# A minibinder for an RpiR family transcriptional regulator

The target is an RpiR family transcriptional regulator from the Rhizobium/Agrobacterium group, or possibly one domain of it.

Target sequence: MCRILVIEEPTTFDELVDIVCASDQKLSSDQALVAKTIISTPEIMAFGTARSVADRCGTSPSTVMRLATSLGFASFRELRKLFRQHVRMTSSRSSK

Starting binder: SEEEEARRRELEERLERLMSRLDELERVLEEEGLGDETAEEAFERFYQKNEDFISEVIRRFREFRRRERQQ

Modelled complex:
């Protein structure tokens, strides 16, 4: 059965932002804070761990990891990979 | 300017080195079938071993973003 990967998993940072905005009322208060924090400061997610992000947001690593599935990712590691891609593209975009 | 382009290229090179090492770690952990909690412990050890390098990359990236927003 092919339901192991979220069919609507965001593939770009902008899509992720849209999903967070659309899901704001469905996320817990802690999840919403984490989402806002990592979107405003993407490098902490790209180069961090569930624990380091959780510590920054005053929440638990479990909350951070569950946020990924709440946003449609197969796992926290997939969410982090999207942030790494975003950081990579941001530095490259200025080369024009 | 040539100076700004060189600084950006250095950032890209440092980012790619860090990204490659993180991608490699991801690959190894996936091949071993480790659970998410165990995988995060491995990333924590990587972060601690490479703290100075990662902090420098983050600092340069933040400066780069700030300059892009001001232009």

All structures and effects on binding described here are computed predictions, untested by experiment.

## The first helix and the target's arginines

Round 1 swaps binder Glu26 to Ile, and the predicted verdict is strongly destabilizing for binding relative to the start. In the first helix, Glu26 forms salt bridges with target Arg77 and Arg84, lies against Lys81 and makes a backbone hydrogen bond to Arg77. With isoleucine, no reliable binding arrangement emerges, probably because a hydrocarbon cannot pair with this positive patch.

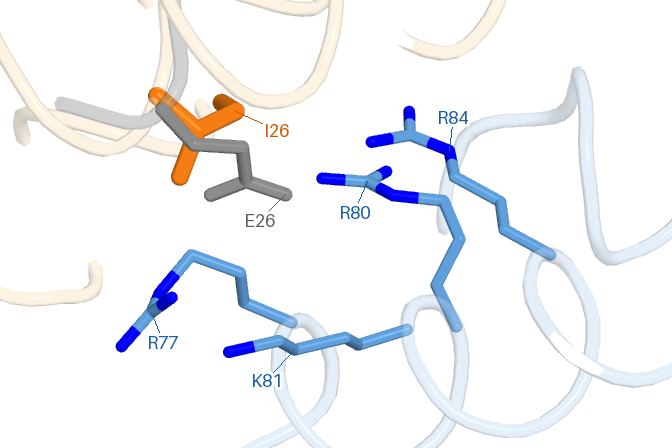
Glu26 to Ile near target Arg77, Lys81 and Arg84, with the old side chain gray, the new one orange and target residues blue. Dashes in these pictures mark polar contacts in a single prediction; the text follows the consensus of the predictions, so the two can differ.

In round 2, swapping Arg8 to Glu and Leu15 to Tyr reduces predicted affinity. Position 8 loses a faint contact with target Ser91. Leu15 rests on target Phe47 and Val87, whereas tyrosine keeps Phe47 and trades Val87 for a hydrogen bond to Ser91. Binder Met19, Phe61 and Phe64 also lose packing. The larger ring may unsettle its neighbors, but the two swaps cannot be judged separately.

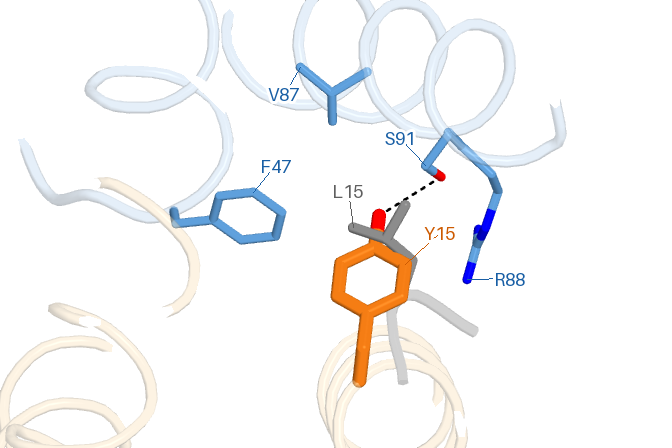
Leu15 to Tyr among target Phe47, Val87, Arg88 and Ser91.

Round 3, Glu16 to Gln, is predicted to be roughly neutral for binding relative to the current lead, still the starting design. The amide gives up a salt bridge to target Arg88 and finds no lasting replacement, suggesting that this ion pair contributes little. The swap is not kept.

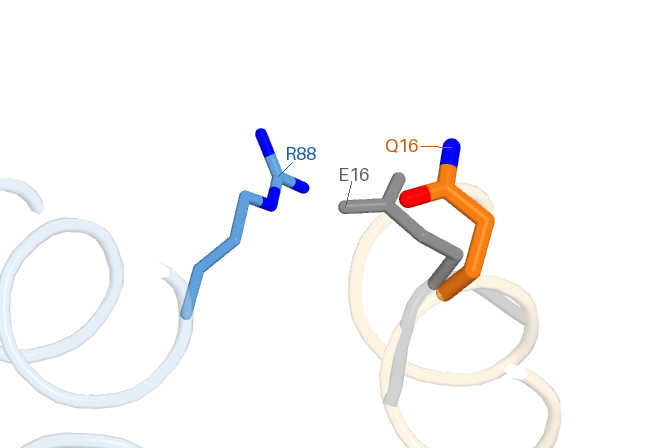
Glu16 to Gln beside target Arg88.

## The second helix and the surface around target Ala50

Round 4 changes Arg8 to Ala and Glu40 to Gln, which seems to hurt modeled binding badly. Arg8 only grazes target Ser91, but Glu40, in the second helix, pairs with target Arg80, hydrogen-bonds to the Ala50 backbone and lies against Ala50 and Phe76. The variant has no convincing placement. Losing that carboxylate is a plausible cause, though this round does not isolate it.

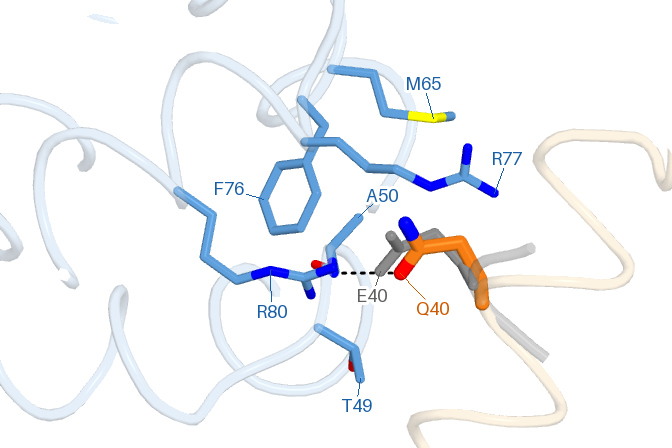
Glu40 to Gln among target Thr49, Ala50, Phe76 and Arg80.

Against the current lead, Glu44 to Thr in round 5 is predicted to give a poorer binder. Glutamate lies along target Thr49 and Arg51 and forms a salt bridge with the latter. Threonine merely brushes Thr49, apparently lacking both the reach and the charge to engage the arginine.

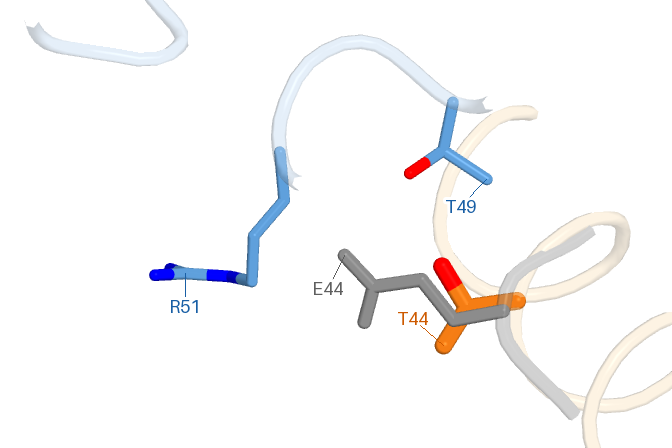
Glu44 to Thr beside target Thr49 and Arg51.

Round 6 combines Glu40 to Phe with Glu44 to Tyr, and the computed verdict is a large destabilization of binding. Phe40 meets target Thr49 and Arg80, while Tyr44 touches Thr49 and hydrogen-bonds to the backbone of target Phe47. Both original salt bridges disappear and the binder shifts. New contacts from binder Glu30 and Glu37 do not appear to compensate.

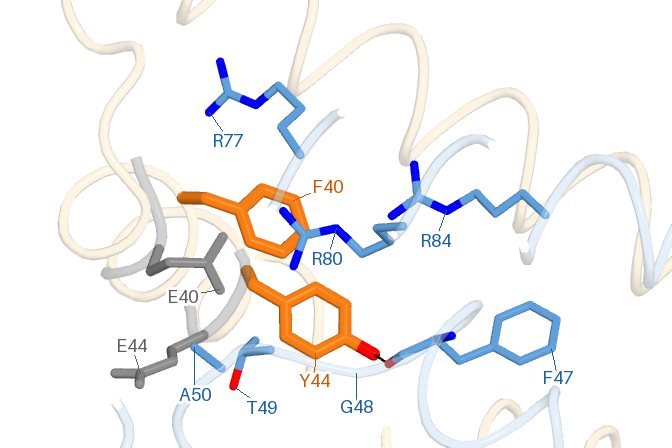
Glu40 to Phe and Glu44 to Tyr near target Phe47, Thr49, Ala50 and Arg80.

In round 7, the Glu37 to Met swap lowers predicted affinity. Glutamate hardly reaches target Met65, whereas methionine settles against both Ser62 and Met65. Elsewhere, some contacts form and others vanish, including that of binder Leu15 with target Val87. The contacts do not clearly explain the decline, and the starting design remains the current lead.

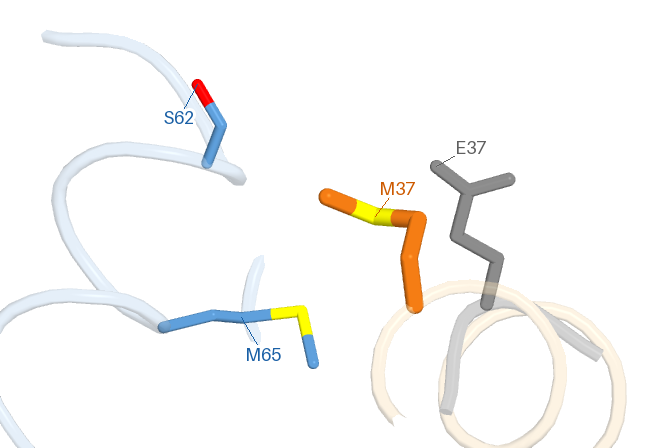
Glu37 to Met beside target Ser62 and Met65.

## The target's C-terminal stretch and the Phe47 patch

Round 8, Glu68 to Leu, is expected to benefit binding relative to the current lead. Near the end of the second helix, glutamate has no stable partner, while leucine lightly touches target Thr90 and Arg93. Farther away, binder Asp36 gains a hydrogen bond to the backbone of target Phe76, and binder Glu40 meets target Thr49. A nonpolar, helix-favoring residue may suit this edge, although such light contact is a thin explanation. Leu68 is carried forward.

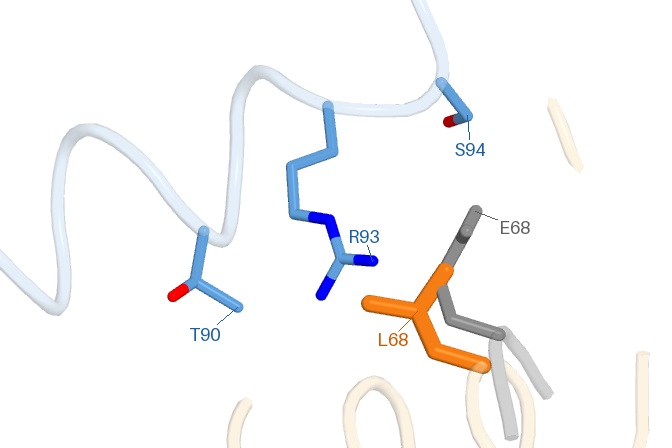
Glu68 to Leu near target Thr90, Arg93 and Ser94.

The Leu18 to Phe change in round 9 seems to hurt predicted binding severely. Both side chains contact target Phe47, but with the ring present, binder Ile58 loses that same partner. Binder Met19 also leaves target Val87, and binder Glu26 exchanges target Arg77 for Arg80. The extra bulk probably crowds a closely fitted hydrophobic cluster.

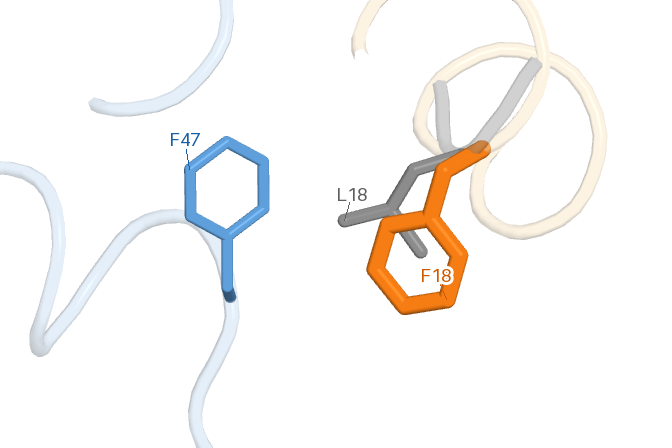
Leu18 to Phe beside target Phe47.

Against the current lead, Phe61 to Tyr in round 10 is predicted to leave binding about unchanged. Either ring lies on target Glu43, Val87 and Thr90, so the hydroxyl appears tolerated. Contact with target Ser91 is among the losses, while binder Tyr47 gains contacts with target Phe47 and Gly48. Phe61 stays.

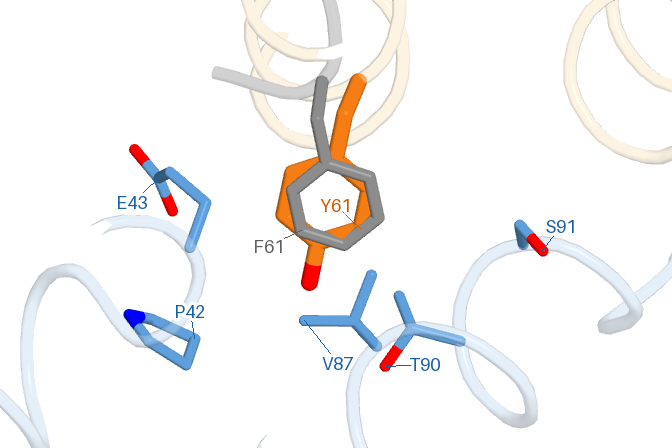
Phe61 to Tyr among target Glu43, Val87, Thr90 and Ser91.

## Polar contacts and the loop between the helices

Round 11 swaps Asp36 to Tyr, with a predicted verdict of strongly destabilized binding. At the start of the second helix, aspartate touches target Met65 and hydrogen-bonds to the Phe76 backbone. The tyrosine variant cannot be placed with confidence, perhaps because a large ring does not fit where a short polar group does.

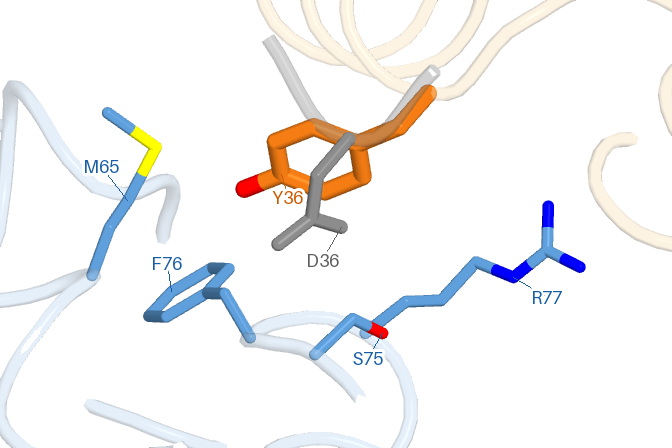
Asp36 to Tyr near target Met65, Ser75, Phe76 and Arg77.

In round 12, the Arg8 to Met swap sharply reduces computed affinity. In the current lead, Arg8 hydrogen-bonds to the backbone of target Ser91, a bond that methionine's side chain cannot donate. Met8 finds no steady partner, binder Phe64 loses target Thr90 and Ser91, and target Arg77 switches its salt bridge from binder Glu26 to Asp36. Arg8 may therefore help position the whole binder.

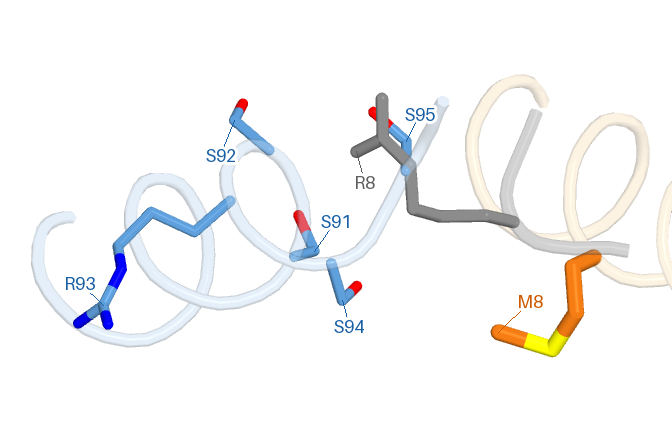
Arg8 to Met beside target residues Ser91 through Ser95.

Round 13, Leu34 to Pro, is expected to be highly detrimental to binding relative to the current lead. This loop leucine only skims target Arg77, yet proline leaves no dependable model of the complex. Its constrained backbone may distort the turn that aligns the two helices.

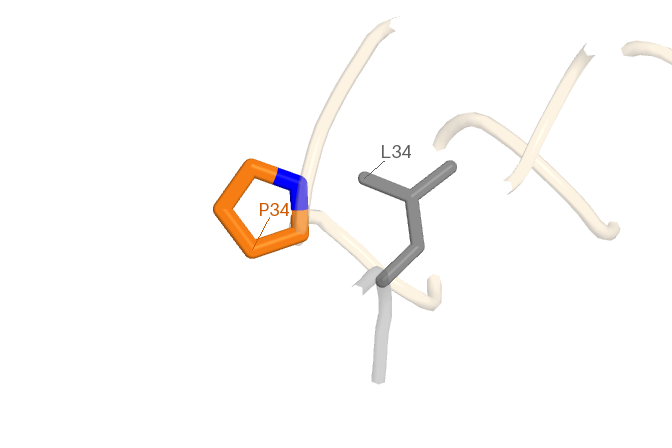
Leu34 to Pro, with no target residue close enough to be drawn.

Round 14 makes the Glu40 to Phe change alone, and it seems to hurt modeled binding greatly. Phenylalanine can supply neither the salt bridge to target Arg80 nor the hydrogen bond to the Ala50 backbone, and no well-defined complex results. Together with rounds 4 and 6, this points to a need for the carboxylate.

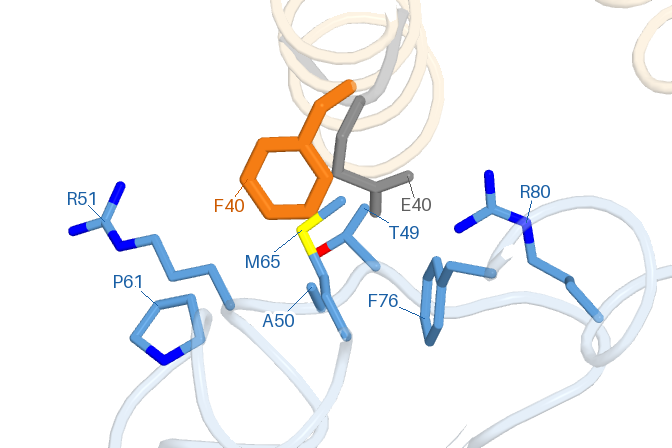
Glu40 to Phe, laid onto the earlier design's pose, among target Thr49, Ala50, Met65, Phe76 and Arg80.

Against the current lead, Glu44 to Met in round 15 is predicted to make a far poorer binder. Here glutamate hydrogen-bonds to target Thr49 and pairs with Arg51. With methionine, the binder's position becomes uncertain. Since both a short polar replacement and a long nonpolar one fare worse, charge probably matters more than reach.

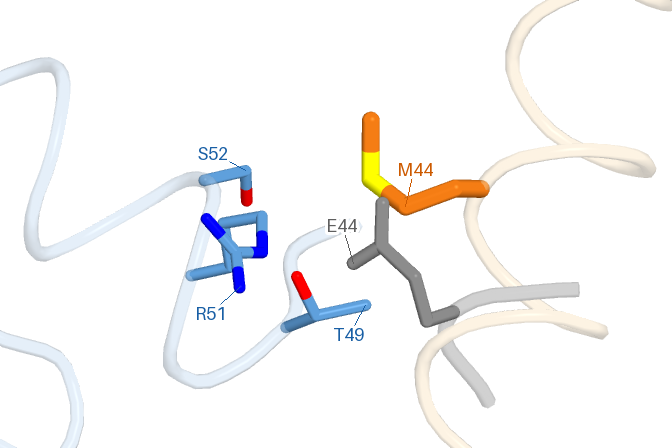
Glu44 to Met near target Thr49, Arg51 and Ser52.

## The helix ends around target Thr90

Round 16 pairs Glu4 to Asn with Arg65 to Val, and the computed verdict is stabilizing for binding. Glu4 has no regular partner, while Asn4 just reaches target Ser95. Arg65 hydrogen-bonds to the backbone of target Ser40, touches Pro42 and pairs with Glu43; valine gives these up for a glancing contact with Thr90. Binder Leu11 also replaces Glu12 against target Ser91. These contacts do not account for the gain, and neither swap can claim it alone. Both join Leu68 in the current lead.

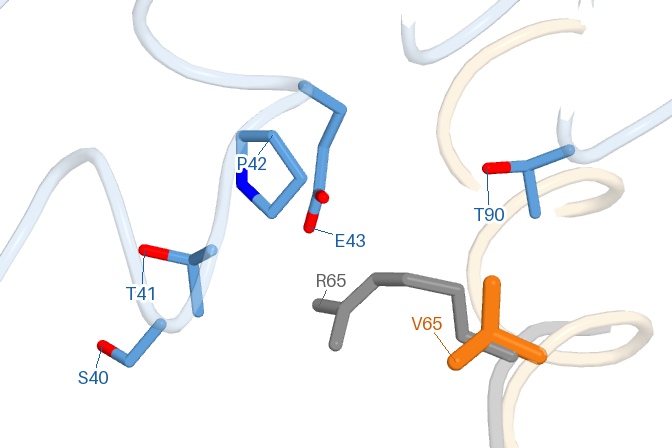
Arg65 to Val near target Ser40, Pro42, Glu43 and Thr90.

In round 17, the Phe64 to His swap enhances predicted affinity. Phenylalanine simply rests on target Thr90 and Ser91. Histidine keeps the Ser91 contact and hydrogen-bonds to the backbones of Thr90 and Arg93, plausibly satisfying polar groups exposed where the target helix ends. Binder Glu5, Glu12 and Leu68 also engage target Ser94, Ser91 and Arg93, respectively. His64 is kept.

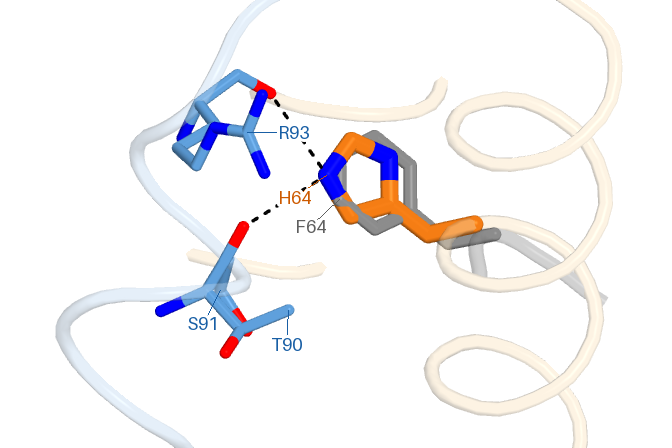
Phe64 to His beside target Thr90, Ser91 and Arg93.

## The whole interface

The best design carries Glu4 to Asn, Phe64 to His, Arg65 to Val and Glu68 to Leu. Its interface is confidently modeled, and it is predicted to bind far better than the start.

Final binder: SEENEARRRELEERLERLMSRLDELERVLEEEGLGDETAEEAFERFYQKNEDFISEVIRRFREHVRRLRQQ

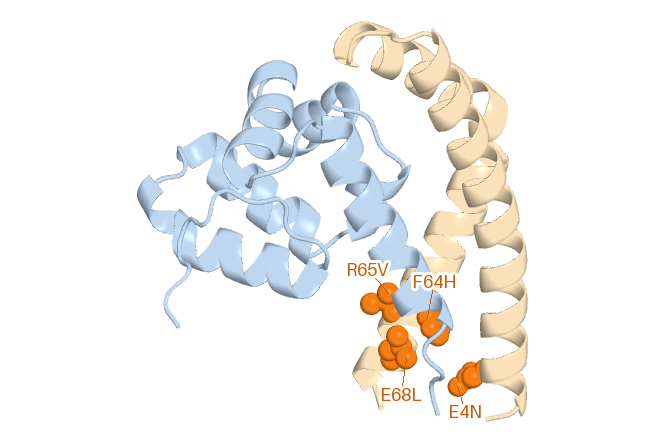
The final complex, with the target pale blue, the binder pale orange and side chains that differ from the start as orange spheres.

The predictions favor acidic binder residues facing the target's arginines: Glu26 for Arg77 and Arg84, Glu40 for Arg80, and Glu44 for Arg51. The charge on binder Glu16 appears dispensable. They also favor a snug hydrophobic cluster, with binder Leu15, Leu18, Met19, Leu22 and Ile58 around target Phe47, and either phenylalanine or tyrosine at binder position 61.

Near the target's C-terminal stretch, the models prefer binder side chains that can hydrogen-bond to its backbone, namely Arg8 and His64, along with Leu68 and, as a pair, Asn4 and Val65. They argue against neutralizing the three key glutamates, placing large rings at binder positions 18, 36 or 40, putting methionine at 37, or introducing proline at 34 in the connecting loop.